# Reshaping a Nanobody Against a Plasmid Stabilization Protein

Our target is a bacterial plasmid stabilization protein, or possibly one domain of it: MIEIVWGPRFKRAYKKKLKQYPEIKQQLSAALNLFAKNPYHPLLKTHKLGGPLKWNYAFSLGYDLRVVFKFLDKEEVFLETIGTHEEVY

Our starting binder is this nanobody: QVQLQESGGGLVQPGGSLRLSCAASGFTVDDYAMGWFRQAPGKEREFVAASLNPDLRTNYADSVKGRFTISTDNAKNTVYLQMNSLNSGDTAVYYCAASRVFYWRGRRPSRYDYWGQGTQVTVSS

A model of the two together, with the target as the first chain:
């Protein structure tokens, strides 16, 4: 199983989004359980980013939200931030 | 600077209960991942429980699920481990630990930056 590190930008962004959309608590919890087993689980819609974010990936939640992350190694990932398409890209 | 002080250990009969406390100073427990580990004689230190995000996730070792509960009191800046239905396999030194970084699993001792000195829990008839 993959260990998932919460970065400081992710923690701040998540706290803000949780106030706005309380339901993301359950959505993120479910997504991270799937992610820990398989980062490419079909429900996550994980995809690689380009341009200035070429070292990053994103997976999807509701409310047009996505989680941006990077691999630290084959068993550890770092969550960079969470936000809408416009906030992230 | 973060400092951790465990208390509440002692001798208890099988089936009994204890509540361990971990008083934190220097920072709020809300900003840290907080964990409990234990080490029995002749064994490696093992994961017991973690409060990995105060809004989202606790995690428990399979051997303690349903019997132990990690919780926090932010006003006292203290983390608790409520231990119920204790058995001889729970005898160990219990350690409180803190990490500046939140983890989803939080089971690796090497990921924790700060440790208390430990408190002995002994379960005997």
């Amino acid at each position: 199983m993959i260990e998932i590190v919460w970065g400081p930008r992710f923690k701040r962004a998540y706290k803000k989004k949780l106030k706005q959309y309380p339901e993301i608590k359950q959505q993120l919890s479910a997504a991270l359980n799937l992610f820990a087993k398989n980062p490419y689980h079909p429900l996550l819609k994980t995809h690689k980013l380009g341009g200035p974010l070429k070292w990053n990936y994103a997976f999807s939640l509701g409310y047009d939200l996505r989680v941006v992350f990077k691999f630290l190694d084959k068993e550890e990932v770092f969550l960079e931030t969470i936000g809408t398409h416009e906030e992230v890209y | 600077q973060v400092q951790l002080q465990e208390s509440g250990g002692g001798l208890v009969q099988p089936g009994g209960s204890l509540r361990l406390s971990c008083a934190a100073s220097g920072f709020t427990v809300d900003d840290y991942a907080m964990g409990w580990f234990r080490q029995a004689p002749g064994k490696e230190r093992e994961f017991v429980a973690a409060s990995l995000n105060p809004d989202l996730r606790t995690n428990y070792a399979d051997s303690v699920k349903g019997r132990f509960t990690i919780s926090t009191d932010n006003a006292k800046n203290t983390v608790y481990l409520q231990m119920n239905s204790l058995n001889s396999g729970d005898t160990a030194v219990y350690y409180c630990a803190a990490s500046r970084v939140f983890y989803w699993r939080g089971r690796r001792p090497s990921r924790y930056d700060y440790w208390g000195q430990g408190t002995q829990v002994t379960v005997s008839s």

The site joins strand residues of the target, E3 through W6 and E76, with a helical surface that includes K11, Y14, K15, K25, S29, L32 and N33. The binder's CDR3 pairs its backbone with target I4 and W6, CDR2 sits against W6 and K25, and CDR1 reaches K15. Numbering runs sequentially along each chain, not by an antibody scheme.

Every structure and outcome here comes from computation, and none has been checked by experiment. Each step mutates the current lead, the best design so far, and is compared with it.

## 1. N53A

We begin in CDR2 with N53A, which ranks far higher and becomes the current lead. Alanine touches target W6 just as asparagine does, and binder D31 gains a salt bridge to target K11. A small nonpolar group plausibly suits this spot beside an aromatic ring better than an amide that needs hydrogen-bond partners.

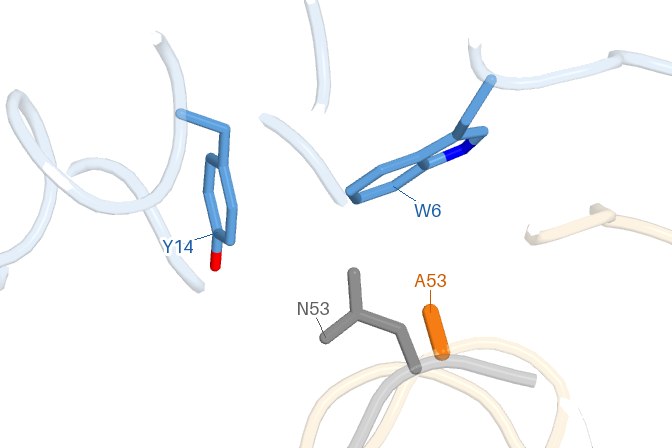
N53A near target W6 and Y14, with the old side chain gray, the new one orange and target residues blue. Throughout, dashed lines are the polar contacts of just the one model drawn; the text goes by what most predictions agree on, which may be fewer bonds.

## 2. D55S and L56F

Nearby in CDR2, D55S with L56F ranks lower, so we keep neither. Serine preserves the backbone hydrogen bond to target K25, and phenylalanine adds Y14 and L28 to leucine's contacts. But binder D31 loses its bridge to K11, and binder W104 its hydrogen bond to N33. The larger ring may disturb its neighbors, though the lost charge at 55 could also matter.

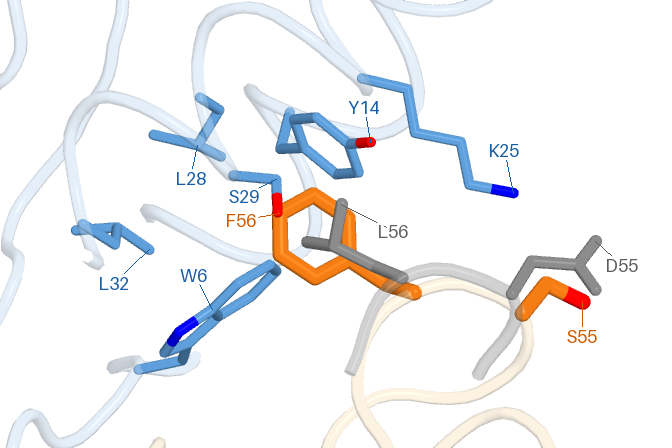
D55S and L56F among target W6, Y14, K25, L28, S29 and L32.

## 3. W104P and G106R

In CDR3, W104P and G106R together rank far lower, and the model cannot place the binder reliably. In the current lead, W104 bonds through its backbone to target E3 and I4, lies against I4, S29 and L32, and hydrogen-bonds to N33. Proline lacks both the large ring system and a backbone NH, while arginine may crowd the spot where G106 bonds to E3. Either could be responsible.

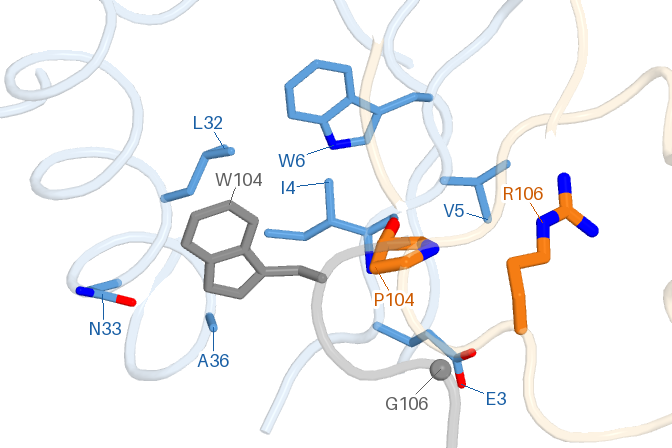
W104P and G106R with target E3 through W6, L32, N33 and A36.

## 4. R105S and R111Y

Replacing two CDR3 arginines, through R105S and R111Y, gives a design that ranks higher, and both mutations carry forward. Serine gives up packing against target M1 and E3 but adds a hydrogen bond to E3. Tyrosine trades a salt bridge with E76 for another hydrogen bond to E3. Elsewhere, binder R57 gains a bond to target N33, while A53, W104 and G106 shed contacts. Well-placed hydroxyls may serve E3 better than flexible arginines, but we cannot divide the credit.

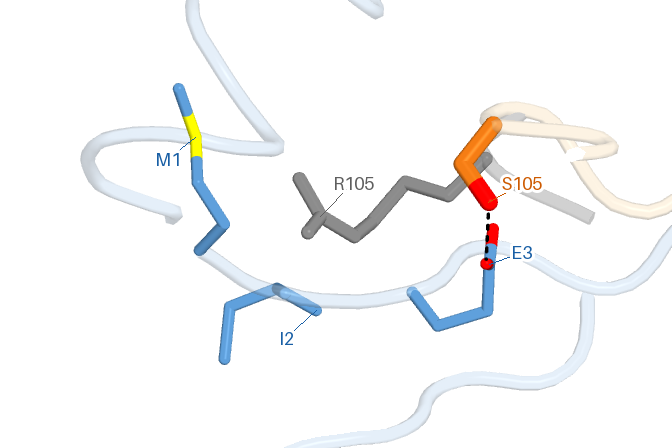
R105S beside target M1, I2 and E3.

## 5. Y103W

Y103W, also in CDR3, ranks far lower. Both rings rest against target E3 and V5, so the contacts don't explain the drop. Perhaps the bulkier indole fits this strand surface poorly.

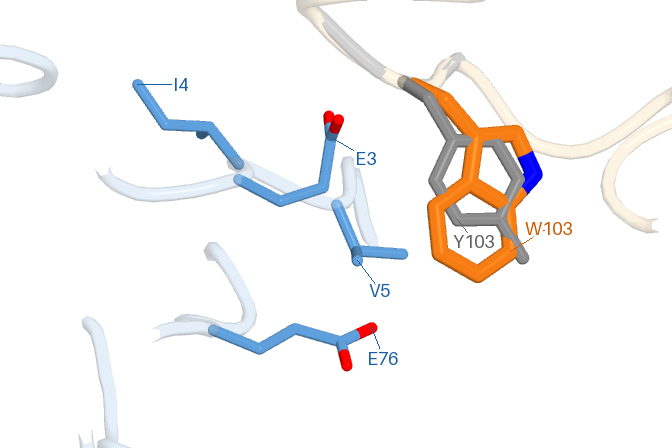
Y103W beside target E3, I4, V5 and E76.

## 6. L56F and Y111H

Pairing L56F with Y111H puts the design far lower in the ranking. This time phenylalanine finds no stable partner, whereas leucine touches target W6. Histidine stays against E3 without tyrosine's hydrogen bond. New contacts from binder P54 to W6 and D55 to K25 apparently fail to compensate.

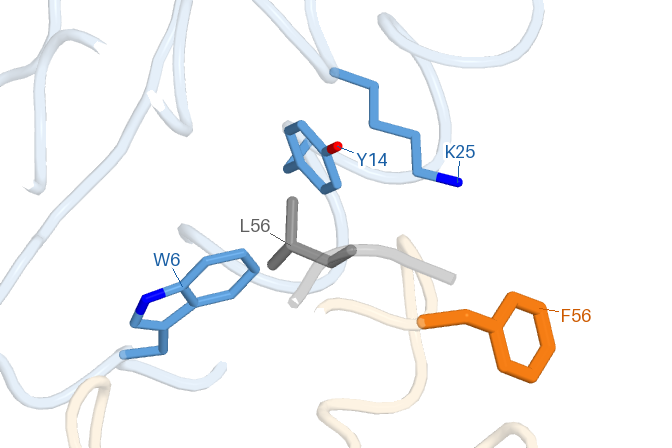
L56F near target W6, Y14 and K25.

## 7. L56S

On its own, L56S ranks far lower, leaving the binder's placement uncertain. Serine is small and polar, so it probably cannot replace leucine's hydrophobic cover over target W6.

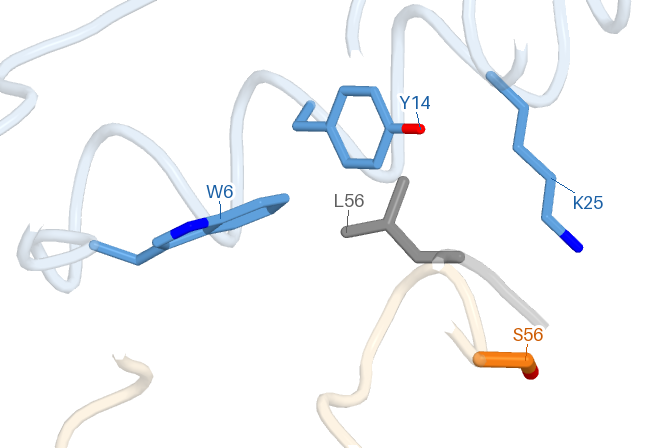
L56S with target W6, Y14 and K25.

## 8. A33M and L56V

Next come A33M in CDR1 and L56V in CDR2, which rank higher and give us a new current lead. Valine keeps the nonpolar contact with target W6 and adds Y14. Binder position 33 has no lasting target contact as either alanine or methionine. It is tempting to credit valine, but this comparison cannot separate the two.

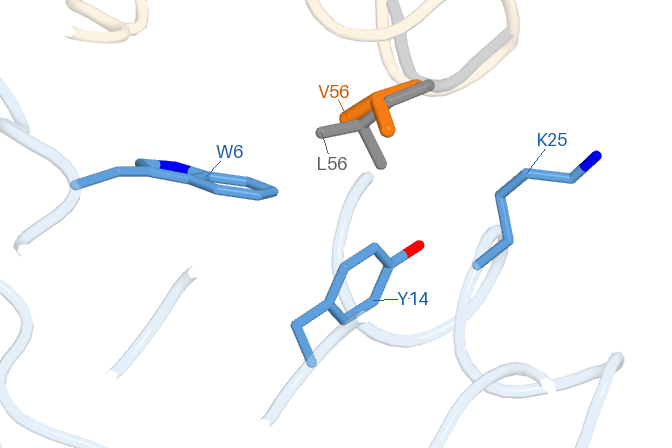
L56V alongside target W6, Y14 and K25.

## 9. F102I

With F102I in CDR3, the ranking is about level, so phenylalanine stays. Isoleucine retains the backbone pairing and packing with target W6 but loses K11, while binder P54 picks up Y14. An aromatic ring seems dispensable here if another hydrophobic group fits.

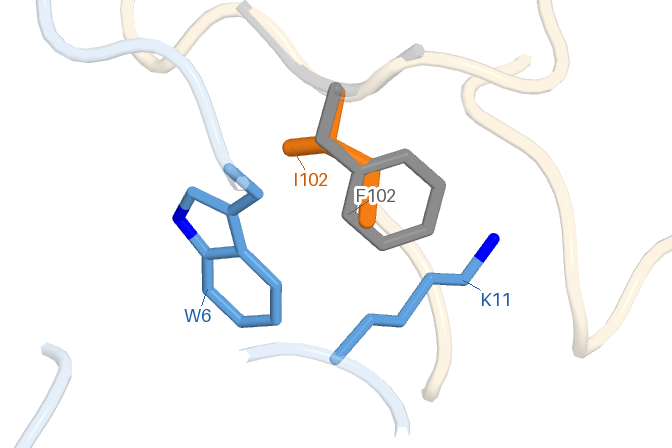
F102I next to target W6 and K11.

## 10. Y111G

Y111G ranks far lower. Removing the side chain removes both the packing and the hydrogen bond with target E3. Since nothing else is mutated, we have direct evidence that this tyrosine matters in the model, though glycine may also loosen the loop.

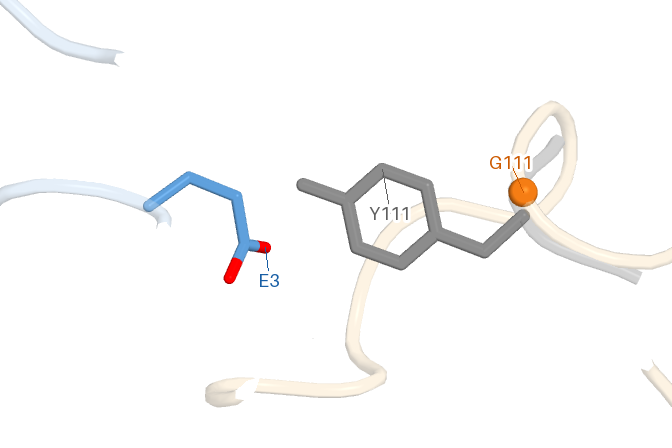
Y111G and target E3.

## 11. F102L and Y111R

The combination of F102L and Y111R ranks lower. Leucine holds on to target W6 but not K11. Arginine recovers its salt bridge with E76 while leaving E3, and binder R57 loses its bond to N33. Because isoleucine is tolerated at 102, the lost tyrosine is the likelier cause, though that remains an inference.

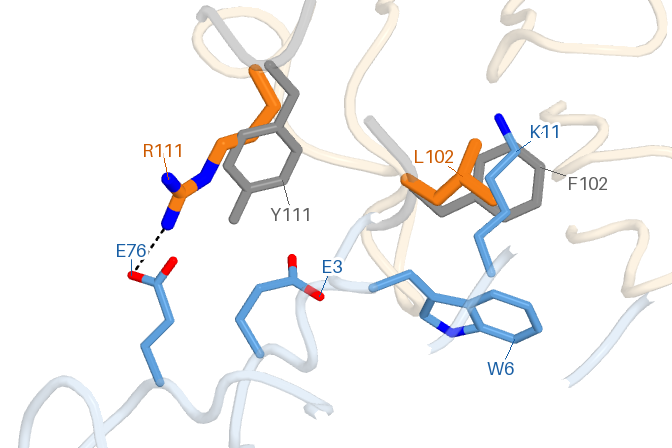
F102L and Y111R with target E3, W6, K11 and E76.

## 12. W104N and Y111N

Introducing W104N and Y111N together ranks far lower, and no dependable arrangement of the complex emerges. Asparagine can hydrogen-bond, but it is probably too short and polar to replace tryptophan against target I4 and L32, or to reach E3 as tyrosine does.

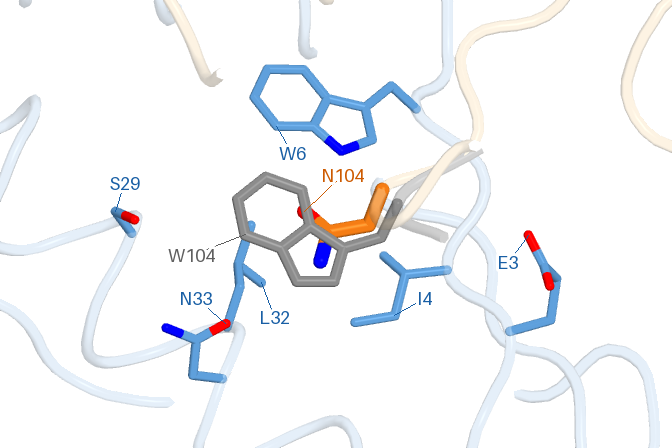
W104N near target E3, I4, W6, S29, L32 and N33.

## 13. F102N

Far lower is also where F102N ranks. Asparagine keeps the backbone pairing and contact with target W6 and loses K11, much as isoleucine does. Binder P54 and V101 gain contacts, while R57 loses its bond to N33. With such similar contacts at 102, the likely difference is chemistry: a polar amide is a poorer partner for the W6 ring.

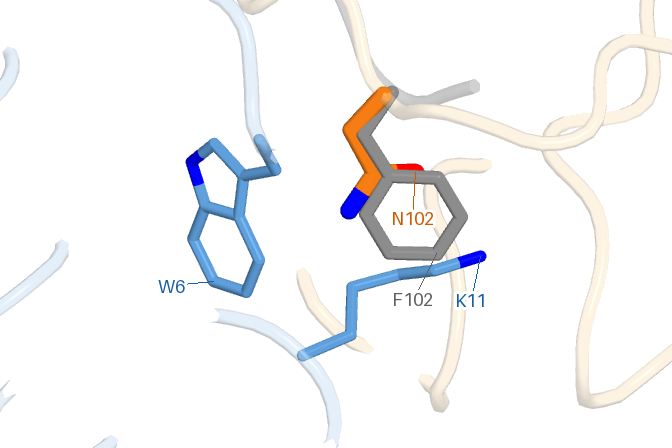
F102N against target W6 and K11.

## 14. S105D and Y111R

S105D with Y111R ranks far lower. Aspartate keeps the backbone bond to target E3, but replaces serine's additional hydrogen bond with a negative charge beside that glutamate. Arginine now forms a salt bridge with E3, yet binder W104 loses its S29 contact and its hydrogen bond to N33. Repulsion is a plausible cause, along with the missing tyrosine.

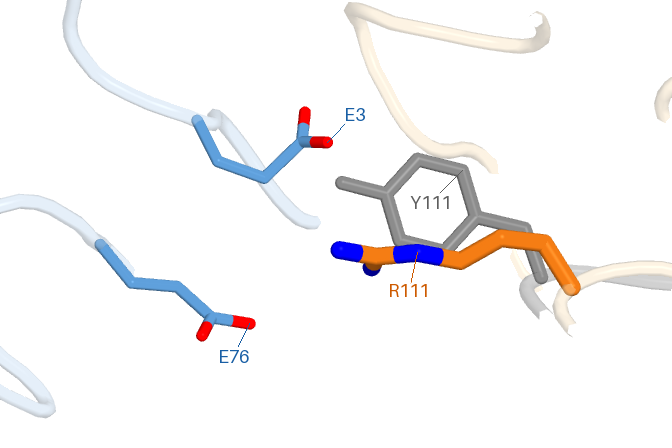
Y111R with target E3 and E76.

## 15. D55E

Back in CDR2, D55E leaves the ranking essentially unchanged, and we keep aspartate. Both acids form a salt bridge with target K25. Glutamate swaps packing for a backbone hydrogen bond there, and binder R57 loses its bond to N33. The flexible lysine can presumably accommodate either length.

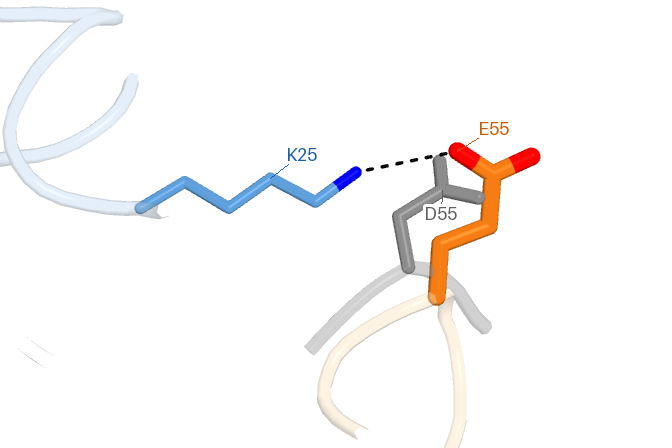
D55E beside target K25.

## 16. W104G

W104G alone ranks far lower, and the model no longer settles on a binding position. Glycine still has the backbone groups needed for strand pairing. The result therefore suggests that the indole, lying against target I4, S29 and L32 and bonding to N33, holds this loop in place.

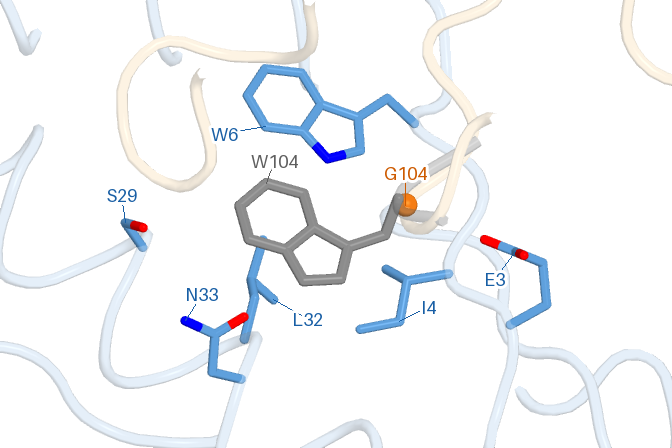
W104G laid onto the earlier design's pose, with target E3, I4, W6, S29, L32 and N33.

## 17. F102L and G106Q

Together, F102L and G106Q rank far lower, and the binder shifts on the target. Leucine keeps phenylalanine's contacts with W6 and K11. Glycine only grazes E3, and glutamine makes no consistent contact. The loop may need glycine's small size or backbone freedom, but this pair does not isolate that effect.

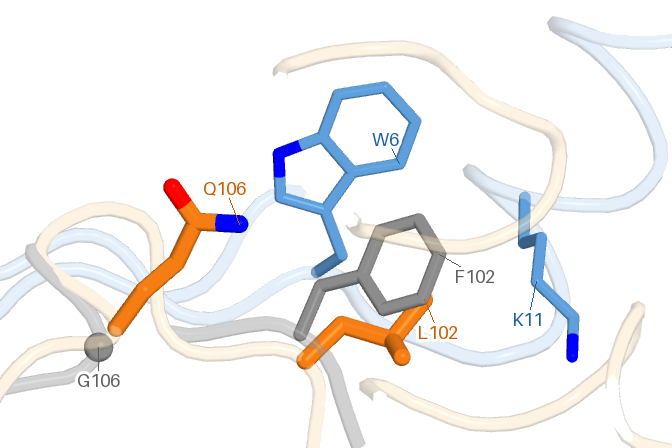
F102L and G106Q with target W6 and K11.

## 18. V56L

Restoring leucine with V56L ranks higher, and this becomes the current lead. Leucine keeps target W6, gives up Y14 and gains a backbone hydrogen bond to S29, while binder P54 gains one to K25. Its extra length may seat CDR2 better.

This also clarifies step 8. The design now differs from the step 4 lead only by A33M, so methionine appears to supply the gain, perhaps by supporting the loops from within the binder.

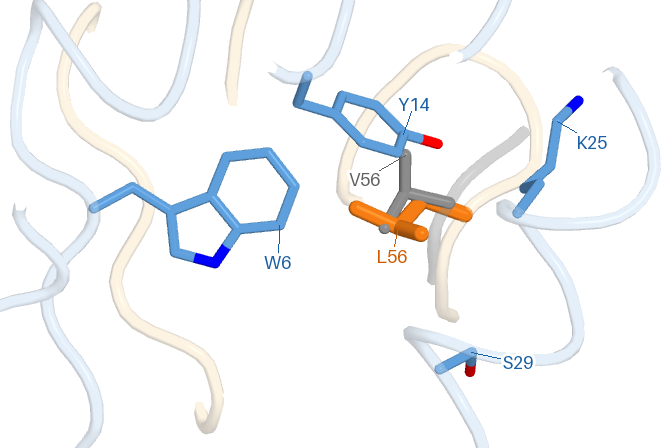
V56L among target W6, Y14, K25 and S29.

## What this target wants

The best design overall is the one from step 18: QVQLQESGGGLVQPGGSLRLSCAASGFTVDDYMMGWFRQAPGKEREFVAASLAPDLRTNYADSVKGRFTISTDNAKNTVYLQMNSLNSGDTAVYYCAASRVFYWSGRRPSYYDYWGQGTQVTVSS

It carries A33M, N53A, R105S and R111Y, ranks far higher than the start, and has a confidently predicted interface.

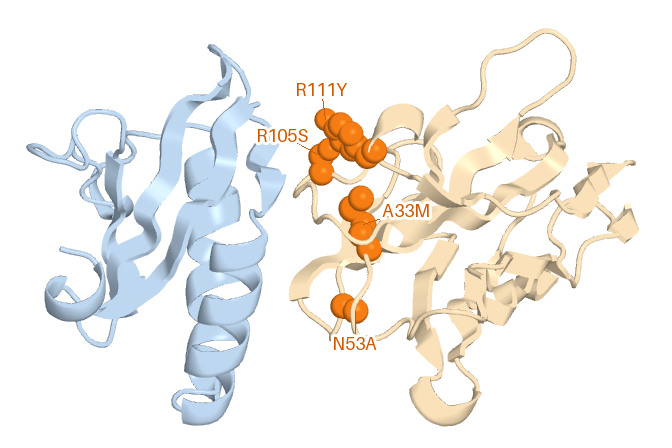
The whole final complex, with the target pale blue, the binder pale orange and side chains that differ from the start as orange spheres.

The predictions favor a CDR3 that pairs with the target's strand at I4 and W6, anchored by binder W104 against I4, L32 and N33. Around target W6, they favor nonpolar side chains: alanine at binder 53, leucine at 56, and phenylalanine or isoleucine at 102. At target E3, they favor hydroxyls from binder S105 and Y111, with Y103 lying alongside. The target's lysines are met by acids, binder D31 for K11 and K15 and either acid at 55 for K25. Methionine at binder 33 appears to help indirectly.

The predictions argue against shrinking binder W104 or Y111, enlarging Y103, or putting small polar residues at 56 or 102. Phenylalanine at 56, an acid at 105 and replacements for G106 also look unfavorable, though each appears only alongside another mutation.